# Fitting a minibinder to a muconolactone isomerase domain

The site posed a problem of mixed chemistry. A binder had to cover aliphatic and aromatic side chains, accommodate the charged residues beside them, and meet proline-rich loops with few hydrogen-bond donors to offer. The target was an archaeal muconolactone isomerase domain-containing protein, and the starting design was a 94-residue minibinder. All structures and binding outcomes here came from computational prediction, and none was measured.

Target sequence: MATYFGLWKANTSLPPPPTPAEQIKQQEGFDALLRGQLKSGRLREVHAFLEGGAGYFITGDVTEEQAFEELALWSPFVNFELHRTIPFPKASEIVLRALSKRAGKA

Starting binder sequence: GRSRRLTRRELRRLSRVDRITLRQIERTLRRLRRMLRSGNRRFPRAEIEALIDEAASLLVRFEAAVRRVLGSGSYSSEYLDLKVDFMMIKGEVD

Here is the predicted structure of the unmutated complex.
Amino acid sequence: MATYFGLWKANTSLPPPPTPAEQIKQQEGFDALLRGQLKSGRLREVHAFLEGGAGYFITGDVTEEQAFEELALWSPFVNFELHRTIPFPKASEIVLRALSKRAGKA
Amino acid sequence: GRSRRLTRRELRRLSRVDRITLRQIERTLRRLRRMLRSGNRRFPRAEIEALIDEAASLLVRFEAAVRRVLGSGSYSSEYLDLKVDFMMIKGEVD
């Protein structure tokens, strides 16, 4: 399991719904799903950039399969750039272990 | 790409399996709405979550079918409407 960082971008190839009422319903659907994901801990943070149409998110601890499911959940409305992360202390530990092997001994 | 209704001709290009998938999505979402209206406490949460997972899987398959009929970058309003309904329901369950 791991935390993922995602850049999200609205799919600009998809025209908005033709009426304001339909646009509101679509936005309400997005809001409902997002609130559910935040409440369940599937997502820890979601932010929109002030210029609009894009932003970022940080997941909870999820499997690769669950992270990939985010693509399917939001398709076709949102495109993602998804990055698997590890906590910096763990990344540092891995580097120090590799460096210690090269040195042979302390 | 463009969002539009499938024409009668395009609907006929859907396979029998694809049409069954569409009807299954509609039935599953209606069932979920009825269960939510009667209160989540009347149904085991595991049962509700299984139906959510089923609807999600069916929507992935139907999206692929719509893409085959309309080509890449285009989506039907039938698919998009069902997807928004699903997103609403899943958000309410979570």
């Amino acid at each position: 399991m791991a935390t993922y960082f995602g850049l999200w971008k609205a799919n600009t190839s998809l025209p908005p719904p033709p009426t304001p009422a339909e646009q509101i319903k679509q936005q309400e659907g997005f809001d409902a799903l997002l609130r559910g994901q935040l409440k369940s801990g599937r997502l820890r943070e979601v932010h929109a950039f002030l210029e609009g149409g894009a932003g970022y998110f940080i997941t909870g601890d999820v499997t690769e399969e669950q992270a990939f499911e985010e693509l399917a959940l939001w398709s076709p409305f949102v495109n993602f750039e998804l990055h698997r992360t590890i906590p910096f202390p763990k990344a540092s530990e891995i580097v120090l272990r590799a460096l210690s092997k090269r040195a042979g001994k302390a | 790409g463009r969002s539009r209704r499938l024409t009668r001709r395009e609907l006929r290009r859907l396979s029998r399996v694809d049409r069954i998938t569409l009807r299954q999505i509609e039935r599953t979402l209606r069932r979920l709405r009825r269960m939510l209206r009667s209160g989540n406490r009347r149904f085991p949460r595991a049962e509700i979550e299984a139906l959510i997972d089923e609807a999600a899987s069916l929507l992935v398959r139907f999206e692929a079918a719509v893409r085959r009929v309309l080509g890449s970058g285009s989506y039907s309003s039938e698919y998009l409407d069902l997807k928004v309904d699903f997103m609403m329901i899943k958000g309410e369950v979570d």

In the starting model, the binder's fourth helix supplied most of the interface, lying across the target's Leu33, Leu73, Trp74 and Phe77. Each candidate carried mutations in the binder and was compared with the current lead, initially the starting design.

## 1. p.Phe86Leu/p.Met87Ser

Introducing p.Phe86Leu/p.Met87Ser brought a steep decline in predicted binding. The binder's Phe86 had rested on target Leu73, while its Met87 reached target Phe30, Leu33, Trp74 and Phe77. The candidate could not be placed reliably. A small, polar serine would probably leave that hydrophobic pocket unfilled, although the loss of the neighbouring ring may also have contributed.

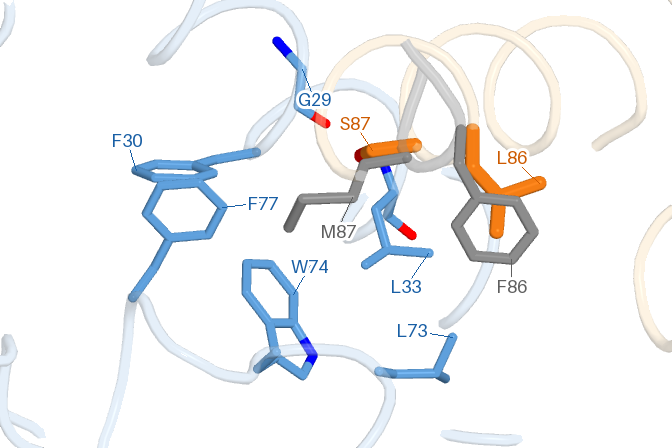
The p.Phe86Leu/p.Met87Ser variant laid onto the earlier pose near target Leu33, Leu73, Trp74 and Phe77, with old side chains gray, new ones orange and target residues blue. These views use one predicted model apiece and draw its polar contacts as dashes; the description keeps to bonds found in a majority of the models.

## 2. p.Ser77Lys/p.Asp94Thr

With p.Ser77Lys/p.Asp94Thr, the binder was predicted to bind better. Its Ser77, in the fourth helix, had made no lasting contact, whereas lysine reached target Pro18 and formed a salt bridge with target Glu22. The C-terminal threonine lay against target Gly36, as aspartate had. The new charge pair was the likelier source of the gain, and this candidate became the current lead.

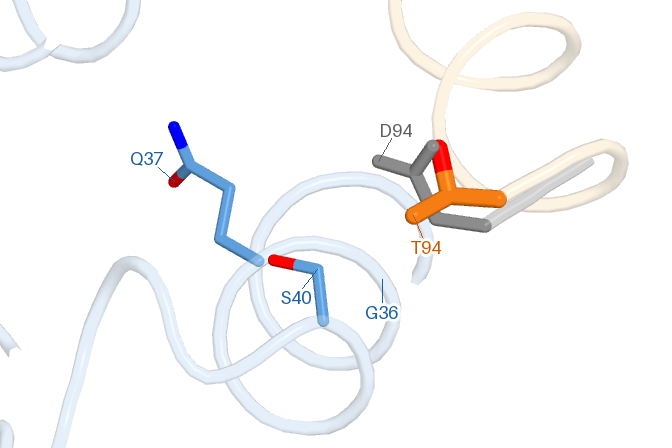
The p.Asp94Thr mutation beside target Gly36, Gln37 and Ser40.

## 3. p.Lys83Phe/p.Thr94Asn

The next pair, p.Lys83Phe/p.Thr94Asn, sharply worsened modelled binding. The binder's Lys83 had hydrogen-bonded to the backbone of target Leu73 and Ser75 while leaning on target Phe77, and its Thr94 had met target Gly36. No trustworthy pose emerged. A phenyl ring cannot donate those hydrogen bonds, which offered a plausible explanation without excluding an effect of the asparagine.

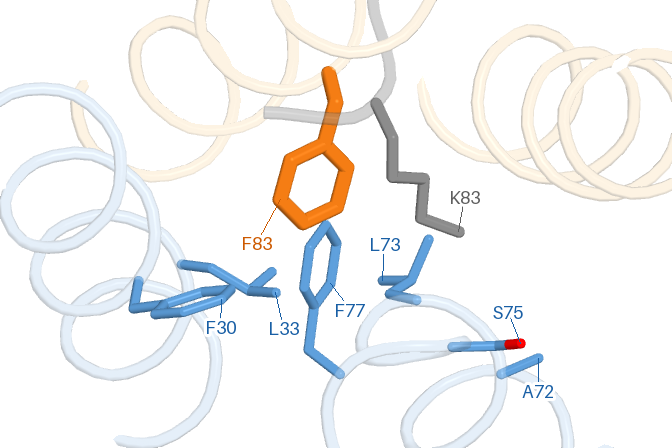
The p.Lys83Phe mutation near target Leu73, Ser75 and Phe77.

## 4. p.Phe86Tyr/p.Lys90Pro

Introducing p.Phe86Tyr/p.Lys90Pro produced a large drop in expected binding. The binder's Phe86 and Lys90 had covered target Leu73 and Leu33, respectively, but the candidate's placement was too uncertain to assign new contacts. Proline lacks an amide hydrogen and may have distorted the fourth helix; tyrosine also brought a hydroxyl to a nonpolar contact.

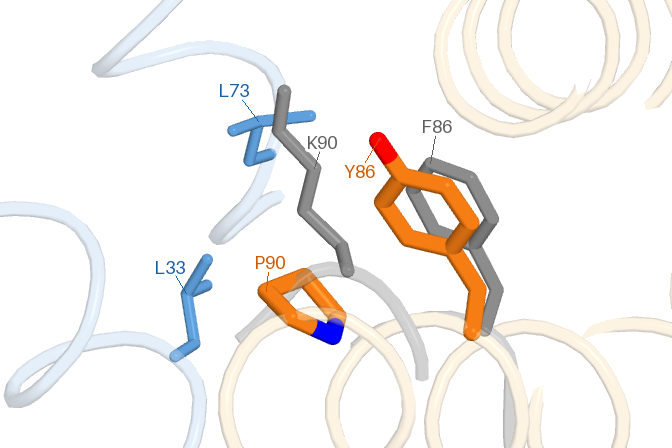
The p.Phe86Tyr/p.Lys90Pro mutations with target Leu33 and Leu73.

## 5. p.Lys83Arg/p.Phe86His

Carrying p.Lys83Arg/p.Phe86His made the binder far worse in the prediction. Arginine preserved lysine's contacts and added a hydrogen bond to the backbone of target Ala72. Histidine, however, only grazed target Leu73, and the binder's Val84 lost contact with target Lys25. The extra hydrogen bond was no guarantee of success: poorer hydrophobic cover, the bulkier guanidinium group, or both may have outweighed it.

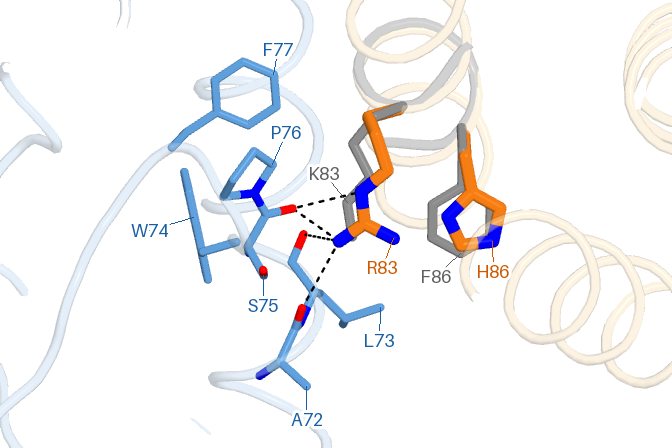
The p.Lys83Arg/p.Phe86His mutations beside target Ala72, Leu73, Ser75 and Phe77.

## 6. p.Phe43Arg/p.Thr94Asp

The combination p.Phe43Arg/p.Thr94Asp left predicted binding about the same. Binder position 43, in a loop, made no persistent target contact with either side chain, and aspartate met target Gly36 just as threonine had. Restoring Asp94 at no evident cost pointed toward the binder's Lys77 as the earlier benefit, provided Arg43 was not masking a loss. The current lead was retained.

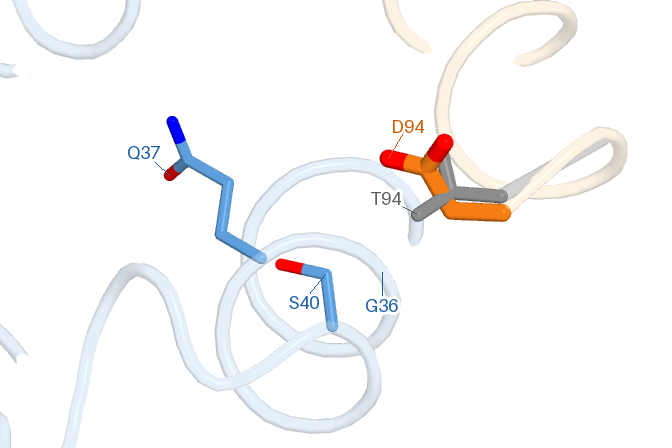
The p.Thr94Asp mutation near target Gly36, Gln37 and Ser40.

## 7. p.Tyr75Trp/p.Phe86Leu

Introducing p.Tyr75Trp/p.Phe86Leu gave a decline in computed binding. In the binder's loop, tryptophan kept tyrosine's contacts with target Leu14 and Pro76 and extended to target Ser13. Leu86 no longer held target Leu73, and although the binder's Lys83 now leaned on that residue, it lost its hydrogen bond there. Extra surface at the edge apparently failed to compensate for disruption at the centre.

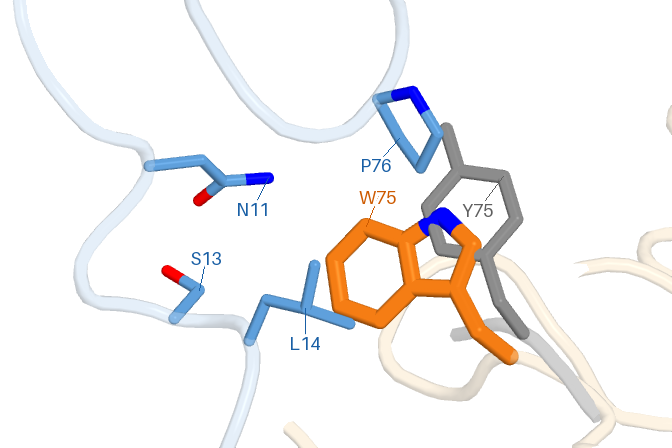
The p.Tyr75Trp mutation beside target Ser13, Leu14 and Pro76.

## 8. p.Val17Ser/p.Ala56Glu

With p.Val17Ser/p.Ala56Glu, the binder was expected to bind better. Its position 17, in the second helix, had no stable target contact before or after. Glu56, in the third helix, just brushed target Leu73, which alanine had not. Elsewhere, the binder's Met88 gained target Ala32 while its Val84 lost target Lys25. These small shifts did not readily explain the improvement. Both mutations passed into the current lead.

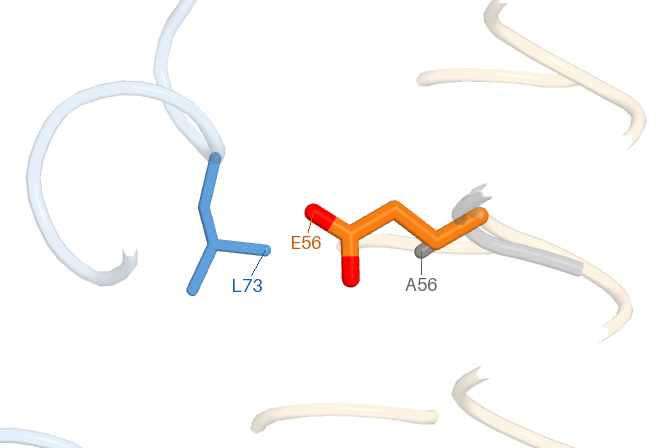
The p.Ala56Glu mutation near target Leu73.

## 9. p.Gly1Gln/p.Thr94Leu

Changing both termini with p.Gly1Gln/p.Thr94Leu improved modelled binding. Glycine had lightly touched target Pro15; glutamine also skimmed target Pro16, and the binder's Ser3 gained a main-chain hydrogen bond with that proline. Threonine had contacted target Gly36 and Ser40, whereas leucine covered Gly36 and Gln37. A better-seated N-terminus or broader nonpolar contact at the C-terminus could each have helped. This became the current lead.

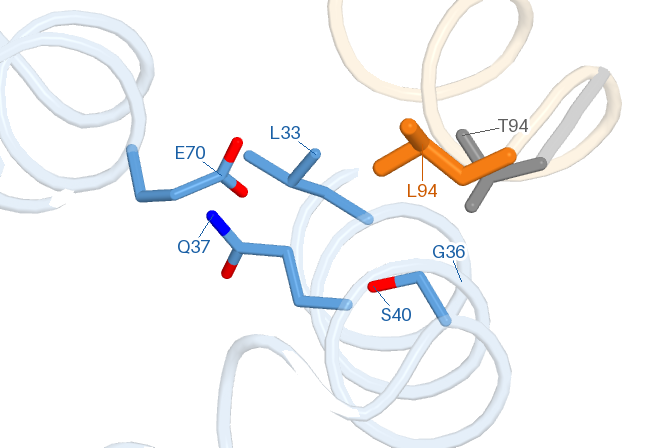
The p.Thr94Leu mutation beside target Gly36, Gln37 and Ser40.

## 10. p.Arg2Lys/p.Tyr79Phe

Introducing p.Arg2Lys/p.Tyr79Phe lowered predicted binding. Lysine still lay against target Pro18, and phenylalanine, in the binder's fourth helix, still covered target Pro76. Both mutations were conservative, removing a flat guanidinium group and a hydroxyl, respectively. The unchanged contacts left the decline unexplained.

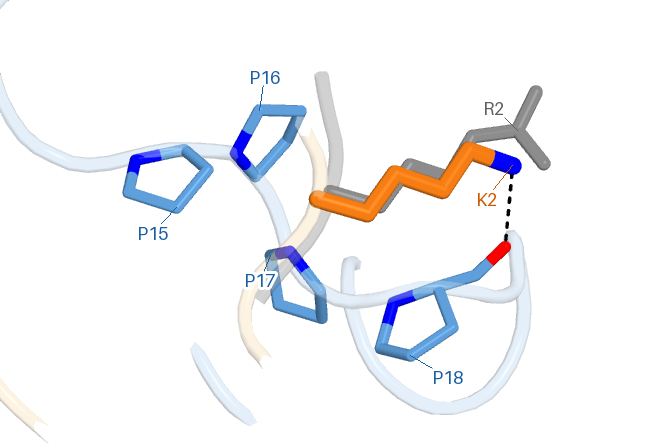
The p.Arg2Lys mutation alongside target Pro15 through Pro18.

## 11. p.Arg2Asp/p.Gly91Asn

The mutations p.Arg2Asp/p.Gly91Asn made the binder bind much worse in the model. Aspartate kept the contact with target Pro18 but reversed the charge. The binder's Gly91 had sat lightly against target Ala32, Leu33 and Gly36; asparagine pressed on Ala32 and hydrogen-bonded to the Gly36 backbone. Meanwhile, binder Met88, Lys90 and Leu94 lost target Ala32, Leu33 and Gln37, respectively. Adding a side chain where the helices approached so closely may have wedged them apart.

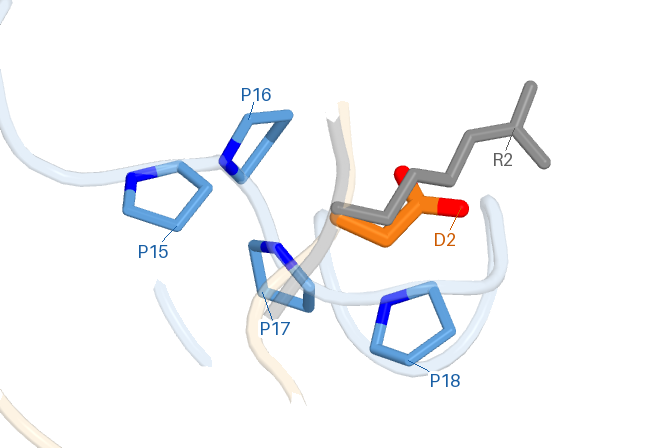
The p.Arg2Asp mutation alongside target Pro15 through Pro18.

## 12. p.Gln1Ile/p.Met87Tyr

The pair p.Gln1Ile/p.Met87Tyr greatly weakened expected binding, and no dependable arrangement of the complex was found. The binder's Gln1 had only skimmed target Pro15 and Pro16, so suspicion fell mainly on the replacement of Met87 among target Phe30, Leu33, Trp74 and Phe77. Taken with the earlier serine, the rigid tyrosine suggested that this pocket suited a flexible, nonpolar side chain of intermediate size.

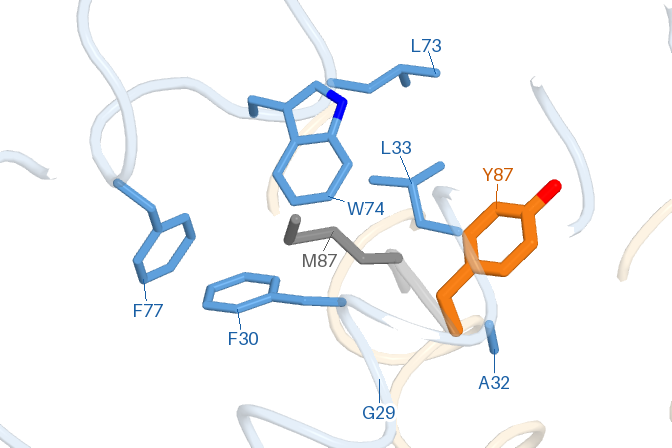
The p.Met87Tyr mutation among target Phe30, Leu33, Trp74 and Phe77.

## 13. p.Lys83Leu/p.Phe86Ile

Introducing p.Lys83Leu/p.Phe86Ile caused a large fall in computed binding. Leucine contacted target Leu73, Pro76 and Phe77 but could not reproduce lysine's hydrogen bonds to the target backbone. Isoleucine scarcely reached Leu73. The binder's Arg2 and Tyr79 also lost their proline contacts, and its Ser3 traded its hydrogen bond for contact with target Pro15. Nonpolar bulk seemed a poor substitute for a polar anchor and its aromatic neighbour.

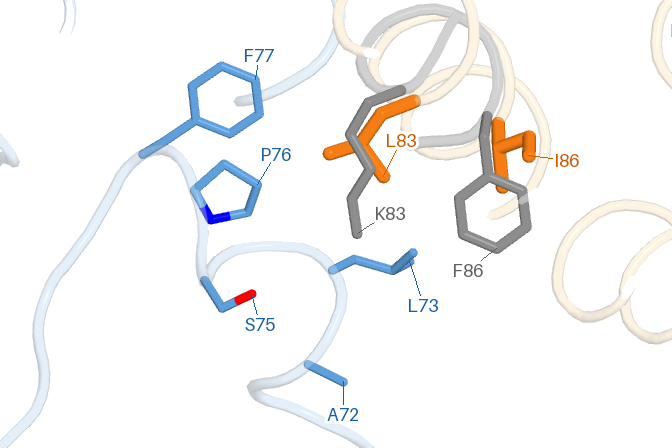
The p.Lys83Leu/p.Phe86Ile mutations near target Leu73, Ser75, Pro76 and Phe77.

## 14. p.Lys77Arg/p.Leu94Asp

With p.Lys77Arg/p.Leu94Asp, the binder was predicted to bind far worse. Arginine lost lysine's salt bridge to target Glu22 and its contact with Pro18, making only glancing contacts with target Pro15, Pro17 and Gln26. Aspartate sat loosely by target Gly36, Gln37 and Lys39, and binder Arg2, Tyr79 and Phe86 lost contacts too. Since Asp94 had been tolerated earlier, the arginine was suspect, although giving up leucine may have added to the cost.

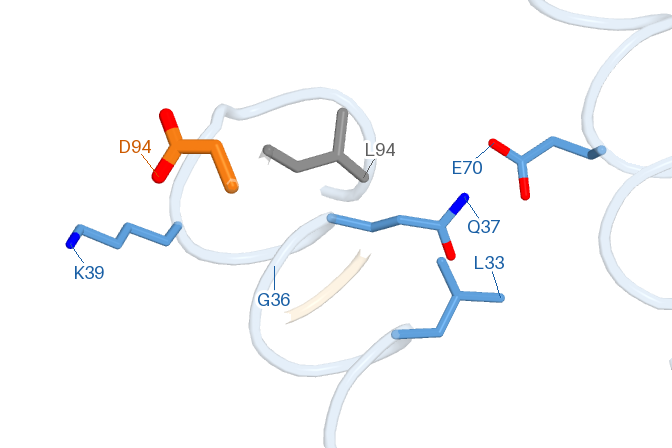
The p.Leu94Asp mutation near target Gly36, Gln37 and Lys39.

## 15. p.Ser3Phe/p.Leu94Arg

The combination p.Ser3Phe/p.Leu94Arg worsened modelled binding. Phenylalanine spread over target Pro15, Pro17 and Pro18, but the main-chain hydrogen bond to Pro16 disappeared, as did the proline contacts of binder Arg2 and Tyr79. Arg94 kept target Gly36, gave up Gln37, hydrogen-bonded to Lys39 and Ser40, and formed a salt bridge with Glu70. It also approached the target's positive Arg42. That repulsion and the rearranged N-terminus may have offset the new interactions.

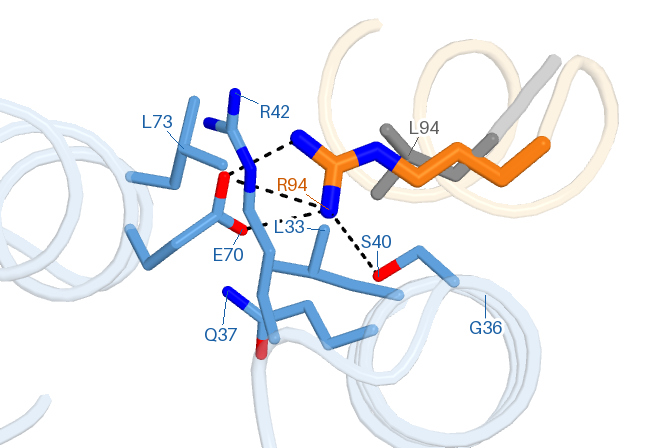
The p.Leu94Arg mutation among target Gly36, Ser40, Arg42 and Glu70.

## 16. p.Leu22Tyr/p.Tyr79Leu

Introducing p.Leu22Tyr/p.Tyr79Leu led to a severe decline in predicted binding. Binder position 22, in the second helix, engaged the target with neither side chain. Leu79 lost the contact that tyrosine had made with target Pro76. The binder's Arg2 also left target Pro18, while its Ser3 and Lys83 lost hydrogen bonds to target Pro16 and Leu73. Removing the ring may have loosened this whole edge, though Tyr22 could have disturbed the binder's own fold.

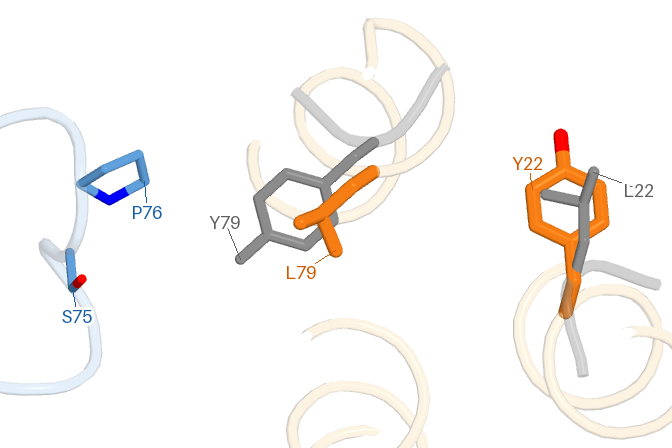
The p.Leu22Tyr/p.Tyr79Leu mutations with target Ser75 and Pro76.

## The resulting design

The best design was candidate 9, which differed from the start by p.Gly1Gln/p.Val17Ser/p.Ala56Glu/p.Ser77Lys/p.Thr94Leu only in the sense of accumulated steps: position 94 had passed from aspartate through threonine, making its net mutation p.Asp94Leu. It was predicted to bind far better than the start, with a confidently modelled interface.

Final binder sequence: QRSRRLTRRELRRLSRSDRITLRQIERTLRRLRRMLRSGNRRFPRAEIEALIDEAESLLVRFEAAVRRVLGSGSYSKEYLDLKVDFMMIKGEVL

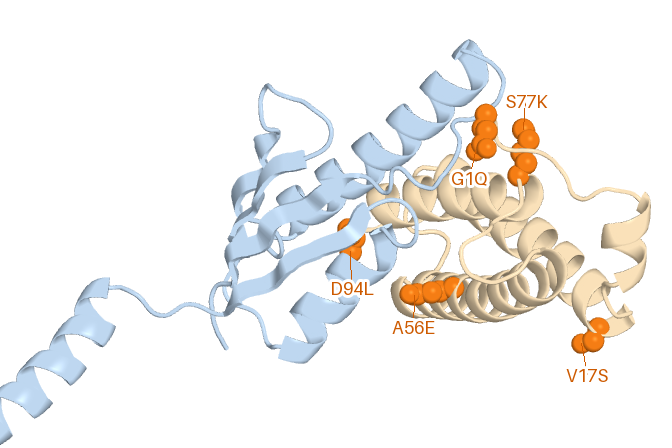
The whole final complex, with the target pale blue, the binder pale orange and side chains that differ from the start shown as orange spheres.

## What this target wants

Because mutations came in pairs, individual preferences remained inferences. At the centre, the predictions favored an intact fourth helix in the binder, with flexible, nonpolar Met87 among target Phe30, Leu33, Trp74 and Phe77. Beside it, they favored the Phe86 ring on target Leu73, Lys90 across target Leu33 and Leu73, and Lys83 donating hydrogen bonds to the backbone of target Leu73 and Ser75. Binder Leu80, Val84 and Met88 added nonpolar cover and Asp85 paired with target Lys25, but none of these was varied.

Around the rim, the predictions favored binder Lys77 opposite target Glu22, tyrosines at 75 and 79 against target Pro76, and Arg2 and a small Ser3 along the target's proline-rich loop. Glycine at binder position 91 appeared to allow close approach, and leucine at 94 suited target Gly36 and Gln37.

The predictions argued against proline in the interface helix, serine or tyrosine at binder position 87, and replacing the binder's Lys83 or Phe86. Even swapping lysine for arginine or tyrosine for phenylalanine accompanied losses, and new contacts seemed of little value when they displaced established ones.